# Side-chain changes in a minibinder against a DUF2141 protein

The target was a DUF2141 domain-containing protein from Betaproteobacteria.

Target sequence: MSASAQAQTAPEPLNCPVLELQGVKPGEGTLRIAVYGSAESFNKKPVFSVTVAAPASSTYRLGLCGVSSAEAAVTLFQDINDNGKMDTNIIGIPSEPWGASGRPVMGPPSWDAAKVPVNGQPIVIKLN

Starting binder: MNSLEEIIDQLYQFMVENEDEMSEESLEQFRRLLRELREERDYERARRRIREFIRYFFPFLDQWAQ

Predicted starting complex, target first:
């Protein structure tokens, strides 16, 4: 039996955290996603990364089936021209859509600001 | 190339447009940067200062800048 009576429209892997992205530019380039499991590795060495062609929709859901920690932080950007790096404008501010888990604020995310519990609730990130 | 004053003005506009999404601490750091840049006369030193601040402000750039 499914583990949840409230979510029976499709079976989901119950041990894989769900990442939900909002604000994707449909069909443009590649989503590059990095997942971190600790403060020491944050923005240095991801537990794993996901690269996927941008979907035809502004929303996208995927399973993060590599997370075993109680907390995780997720960062991503939409690489519009598929050059493998985040483009910036002339003053150095990111010019491609980007996002991070945790507190949805503009500014320096630390691990403490970006971490979210891995507890069965979707991790939702709205791209800027 | 944009002049230093034009770059500073663009940074100021970015701060104003996004201040509602920044913490008080982040806003104060941004304002301090802007004040210090207006006193700087060396274009290259100012650009390095801006790059360092932006990398601090958007730390994922270090991961994706390569």
């Amino acid at each position: 039996m499914s583990a949840s009576a409230q979510a029976q429209t499709a079976p989901e892997p119950l041990n894989c955290p769900v990442l939900e992205l909002q604000g994707v530019k449909p069909g443009e380039g590649t989503l590059r996603i990095a997942v971190y499991g600790s403060a020491e590795s944050f923005n240095k060495k991801p537990v794993f990364s996901v690269t996927v062609a941008a979907p035809a929709s502004s929303t996208y859901r995927l399973g993060l089936c590599g997370v075993s920690s109680a907390e995780a932080a997720v960062t991503l950007f939409q690489d519009i021209n598929d050059n493998g790096k985040m483009d910036t404008n002339i003053i150095g501010i990111p010019s491609e859509p980007w996002g991070a888990s945790g507190r949805p604020v503009m500014g320096p995310p630390s691990w403490d600001a970006a971490k979210v519990p891995v507890n069965g609730q979707p991790i939702v990130i709205k791209l800027n | 190339m944009n002049s230093l004053e034009e770059i500073i003005d663009q940074l100021y506009q970015f701060m104003v447009e996004n201040e509602d999404e920044m913490s008080e601490e982040s806003l104060e750091q941004f304002r301090r940067l802007l004040r210090e840049l207006r006193e700087e006369r060396d274009y290259e030193r100012a650009r390095r200062r801006i790059r360092e601040f932006i990398r601090y402000f958007f730390p994922f750039l270090d991961q994706w800048a390569q």

All structures and outcomes described here were predicted by computation at the binding interface, not measured.

## The end of helix 3 and the binder's tail

Tyr56Arg left predicted binding about the same, and the starting design remained the incumbent. Tyr56, in helix 3, had rested against target Pro108. The mutant could not be placed confidently, so the arginine's contacts were unknown.

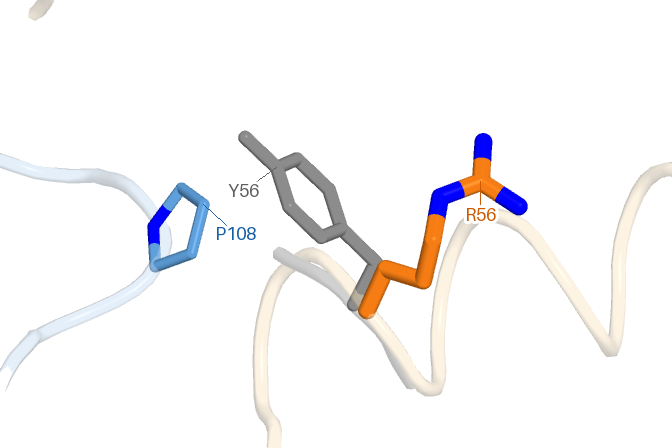
Tyr56Arg beside target Pro108, with the old side chain gray, the new one orange and target residues blue. Each close-up shows one of several predicted models, with close polar atoms joined by dashes; a bond that most other predictions lack is treated as absent in the text.

Phe60Pro was predicted to strengthen binding and was carried forward. In the binder's tail, Phe60 had lain against target Met86, Pro94 and Trp98, whereas Pro60 made a backbone hydrogen bond to target Asn43. Binder Leu61 now reached target Trp98, and binder Asp62 met target Phe77 and Lys85. Proline restricts the backbone and may have settled the tail in a better register.

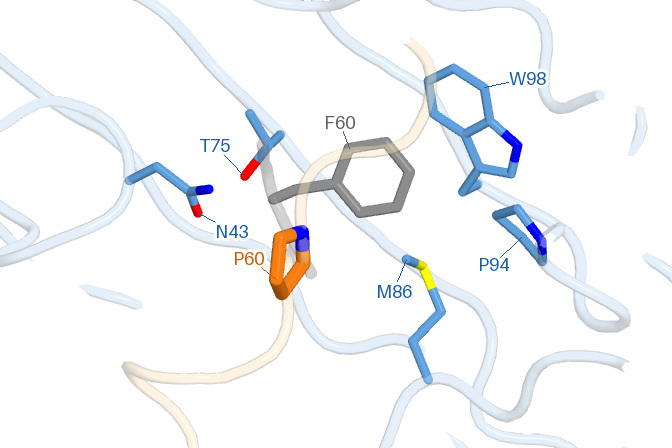
Phe60Pro with target Asn43, Thr75, Met86, Pro94 and Trp98.

With Tyr56Arg and Trp64Phe together, the modelled interaction got weaker. Arg56 only grazed target residues 107–109. In the tail, Trp64 had covered target Arg32, Ile33, Ala34, Pro46 and Ser49, but the smaller phenylalanine kept only Arg32. Either loss of packing could have contributed.

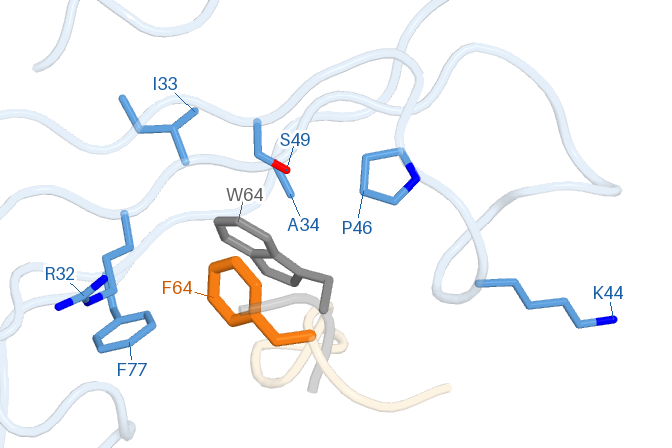
Trp64Phe with target Arg32, Ile33, Ala34, Lys44, Pro46, Ser49 and Phe77.

Tyr56Ile was expected to give a weaker binder. No reliable pose emerged, but a branched side chain may have been a poor substitute for a flat ring against target Pro108.

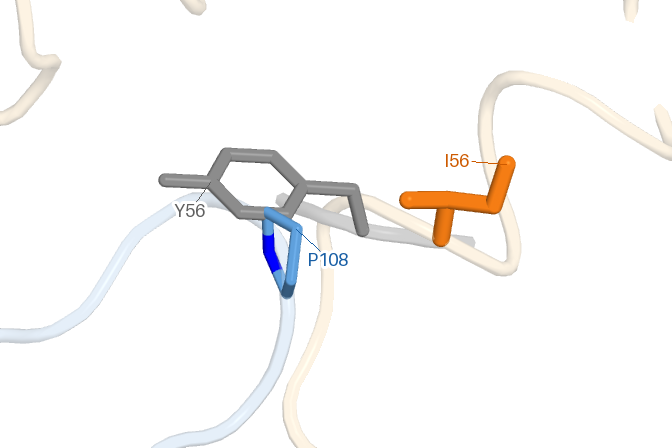
Tyr56Ile beside target Pro108.

## Helices 1 and 3 and the adjoining tail

Leu11Asn was predicted to weaken binding greatly. Leu11, in helix 1, had touched target Ile91, and the mutant had no confident placement. A polar amide probably suited this hydrophobic setting poorly.

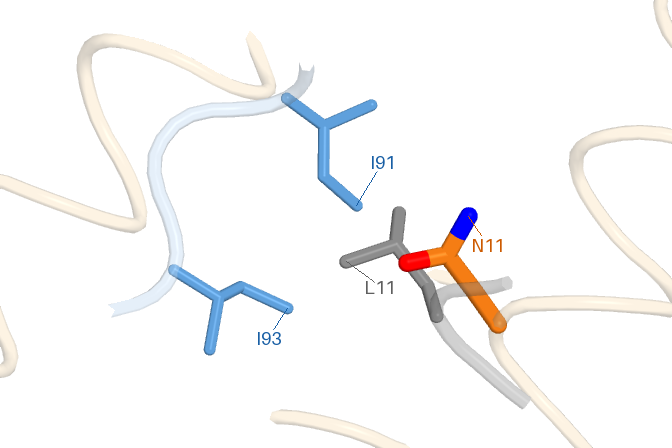
Leu11Asn laid onto the earlier design's pose, with target Ile91 and Ile93.

The Asn18Trp and Ile54Glu mutant was far less likely to bind, by the model. Asn18 in helix 1 had contacted target Met106, and Ile54 in helix 3 had covered target Gly92 and Ile93. Added bulk or a charge against nonpolar surface could have been responsible, but the pose was uncertain and the changes could not be separated.

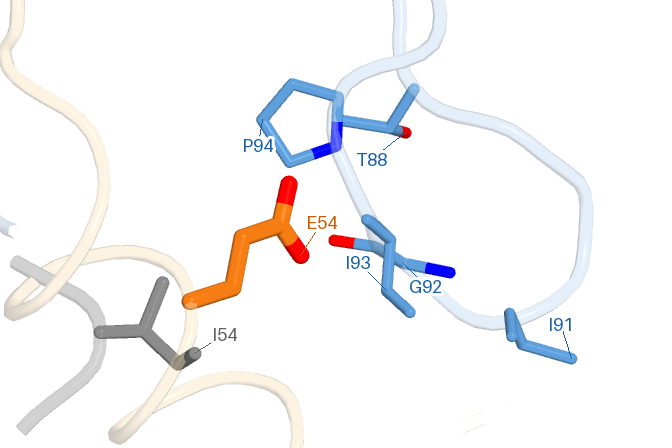
Ile54Glu with target Thr88, Ile91, Gly92, Ile93 and Pro94.

Phe57Leu with Ala65Leu was predicted to bind more tightly and became the incumbent. In helix 3, the packing of Phe57 against target Gly107 and Pro108 gave way to a hydrogen bond between the backbones of Leu57 and Gly107. In the tail, Ala65 had hardly reached target Arg32 and Gly84, whereas the longer leucine lay against both and against target Phe77. Binder Glu21 also gained a salt bridge to target Arg103. Closer backbone approach and extra nonpolar contact may both have helped.

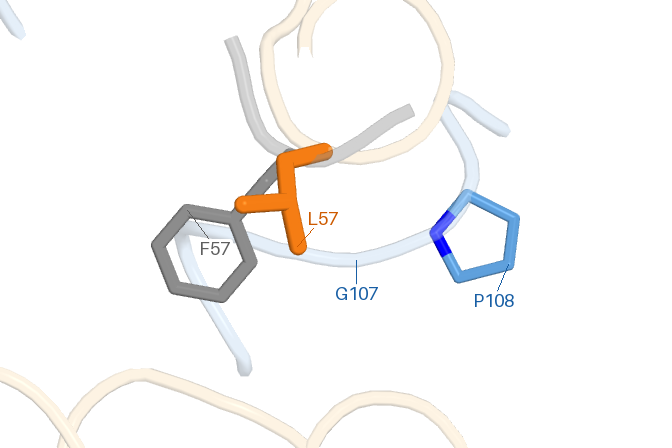
Phe57Leu with target Gly107 and Pro108.

Combining Asn18Tyr with Phe58Leu made the modelled interaction much weaker. Asn18 had met target Met106, while Phe58, just past helix 3, had spanned target Ile93, Pro94, Trp98 and Met106. No dependable pose remained. Leucine may have underfilled that hydrophobic patch, although the larger residue at 18 could also have been at fault.

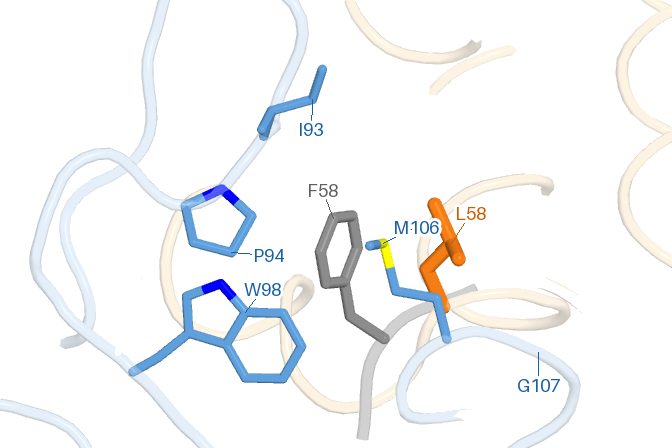
Phe58Leu laid onto the earlier design's pose, with target Ile93, Pro94, Trp98, Met106 and Gly107.

Leu11Tyr was expected to produce a far weaker binder. The model could not position this mutant with confidence, leaving it unclear whether the ring or its hydroxyl was unwelcome where leucine had met target Ile91.

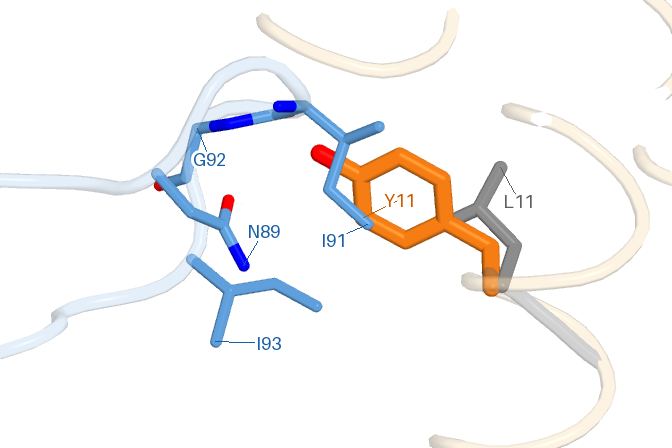
Leu11Tyr laid onto the earlier design's pose, with target Asn89, Ile91, Gly92 and Ile93.

Leu11Phe was predicted to strengthen binding and was kept. Phe11 itself only brushed target Ile91, but helix 3 gained contacts: binder Arg47 with target Ile90, binder Ile50 with target Ile91, and a hydrogen bond from binder Arg51 to target Thr88. The Glu21 salt bridge was lost. The benefit therefore seemed indirect, perhaps through repacking of the binder's helices. Together with the asparagine and tyrosine results, this suggested that position 11 accepted a ring but not a polar group.

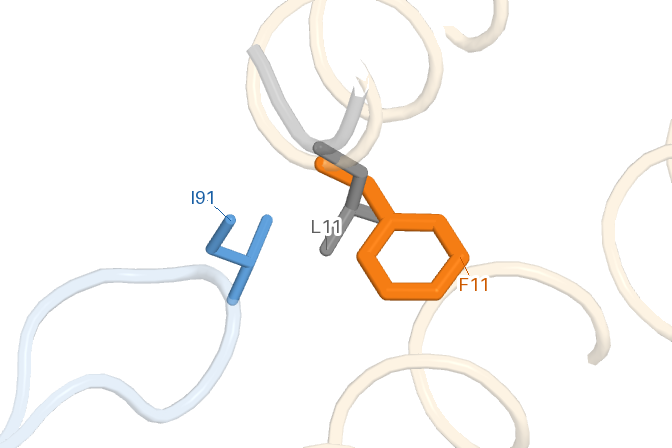
Leu11Phe beside target Ile91, with the old binder laid onto the new pose.

The Glu21Val mutant was predicted to bind more weakly. Valine, in helix 1, preserved the backbone hydrogen bond to target Met106 and added packing against it and target Val105. However, binder Arg47 lost its packing on target Ile90, and binder Arg51 lost its bond to target Thr88. Valine is a poor helix former and may have disturbed the binder's fit.

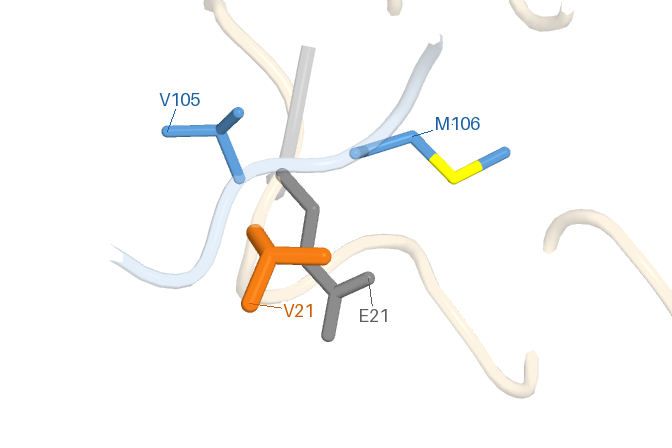
Glu21Val with target Val105 and Met106.

Ile54Thr sharply weakened the modelled interaction. Isoleucine had covered target Ile91, Gly92 and Ile93. Threonine gained a hydrogen bond to the Ile91 backbone but no longer reached Ile93, and binder Leu57 lost its bond to target Gly107. The new polar contact apparently could not replace hydrophobic coverage, in keeping with the earlier mutant containing Glu54.

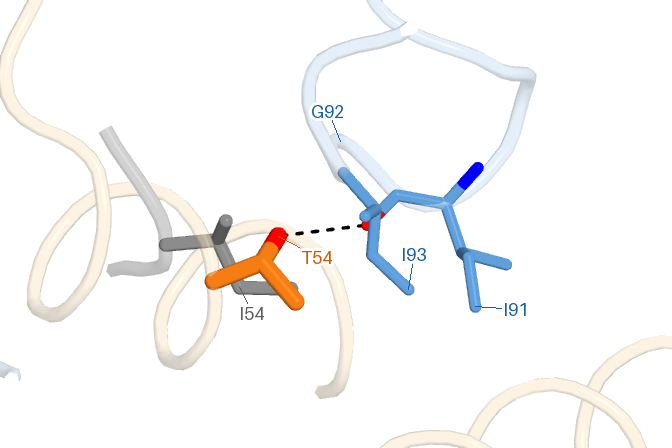
Ile54Thr with target Ile91, Gly92 and Ile93.

## The binder's loops and the target's Gly107–Pro109 segment

Ser23Thr with Gln63Pro was more likely to bind, by the model, and became the incumbent. In the loop after helix 1, residue 23 shifted its backbone hydrogen bond from target Met106 to Gly107, and binder Met22, Ser26 and Leu57 also made new contacts with Gly107. In the tail, Gln63 had made no consistent contact, while proline lightly touched target Ala34, Tyr36 and Pro46. Glycine leaves its backbone accessible, and the gain may have come from closer fit there, a stiffer tail, or both.

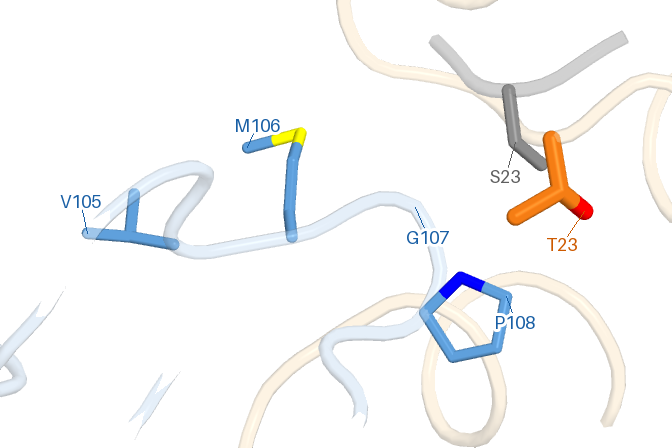
Ser23Thr with target Val105, Met106, Gly107 and Pro108.

Pairing Tyr56Arg with Pro59Ala was predicted to weaken binding. Arg56 made only glancing contact with target Gly107 and Pro108. In the tail, Pro59 had rested on target Trp98, Ala100 and Pro109. Alanine kept only Pro109 of these, adding target Pro108 and a backbone hydrogen bond to target Asn43. Binder residues 22, 23 and 26 lost their contacts with Gly107. The cost could not be assigned to either change.

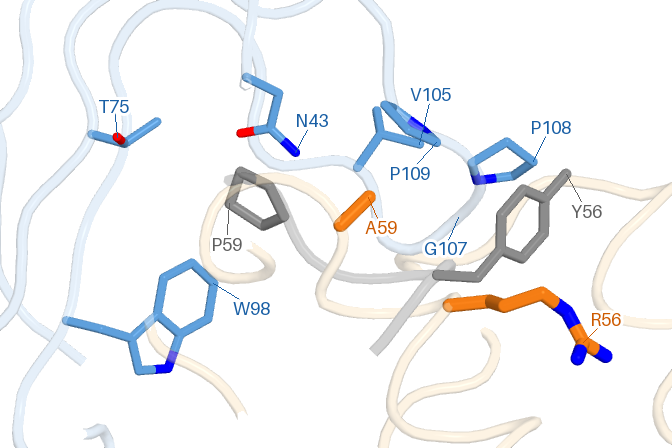
Pro59Ala and Tyr56Arg with target Asn43, Thr75, Trp98, Val105, Gly107, Pro108 and Pro109.

Trp64Phe alone left the modelled interaction essentially unchanged and was not kept. In this incumbent, neither ring held a persistent contact with the target, which probably explained the tolerance.

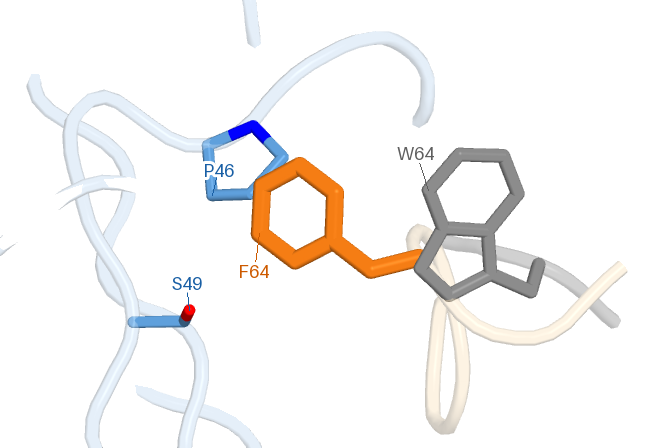
Trp64Phe with target Pro46 and Ser49.

Tyr56Arg alone was expected to give a weaker binder than the incumbent. Arginine merely skimmed target Pro108 and its neighbours, and the contacts of binder residues 22, 23 and 26 with target Gly107 again disappeared. The tyrosine ring may have steadied this edge of the interface. Because the same change had been neutral in the starting design, its cost appeared to depend on the surrounding residues.

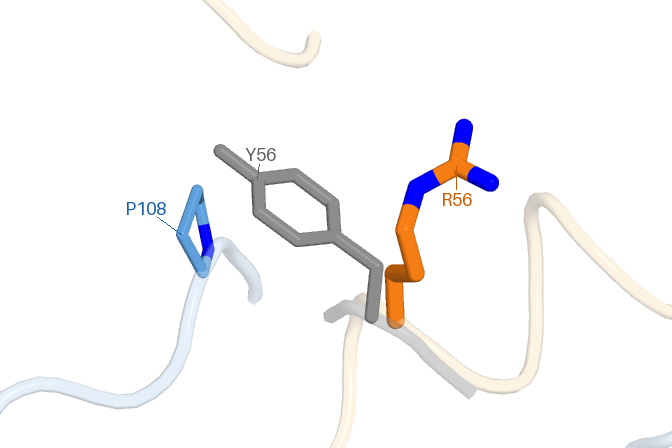
Tyr56Arg beside target Pro108.

## The interface as a whole

The best design carried Leu11Phe, Ser23Thr, Phe57Leu, Phe60Pro, Gln63Pro and Ala65Leu. It had a confidently modelled interface and was predicted to bind far more tightly than the start.

Best design: MNSLEEIIDQFYQFMVENEDEMTEESLEQFRRLLRELREERDYERARRRIREFIRYLFPPLDPWLQ

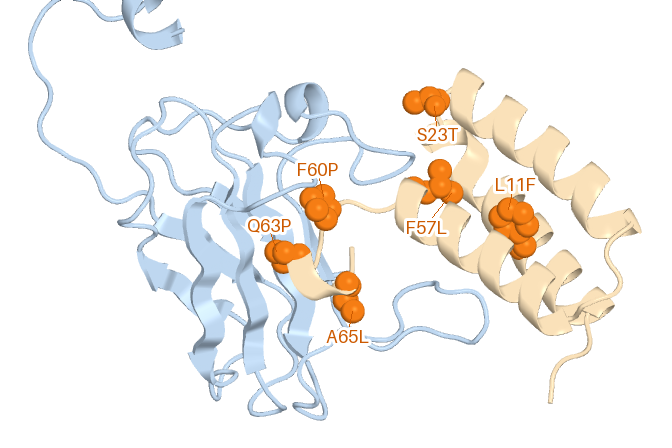
The final complex, with the target pale blue, the binder pale orange and side chains that differ from the start as orange spheres.

The predictions favored hydrophobic coverage of the target's Ile90–Pro94 loop by binder Ile7, Phe14, Ile50 and Ile54, with binder Arg47 and Arg51 hydrogen-bonding to the nearby backbone. They favored a nonpolar residue at binder position 11, with phenylalanine the best of those tried, and an aromatic ring at 56 against target Pro108. Binder residues 23, 26 and 57 supplied hydrogen bonds to the backbone of target Gly107. In the binder's tail, Phe58, Pro59 and Leu61 gathered around target Trp98, and proline was preferred to phenylalanine at 60.

The predictions disfavored polar groups at binder positions 11 and 54, valine at 21, and isoleucine or, in the improved design, arginine at 56. Large aromatics at 18 and smaller residues at 58 or 59 were also suspect, although these were tested only alongside other changes.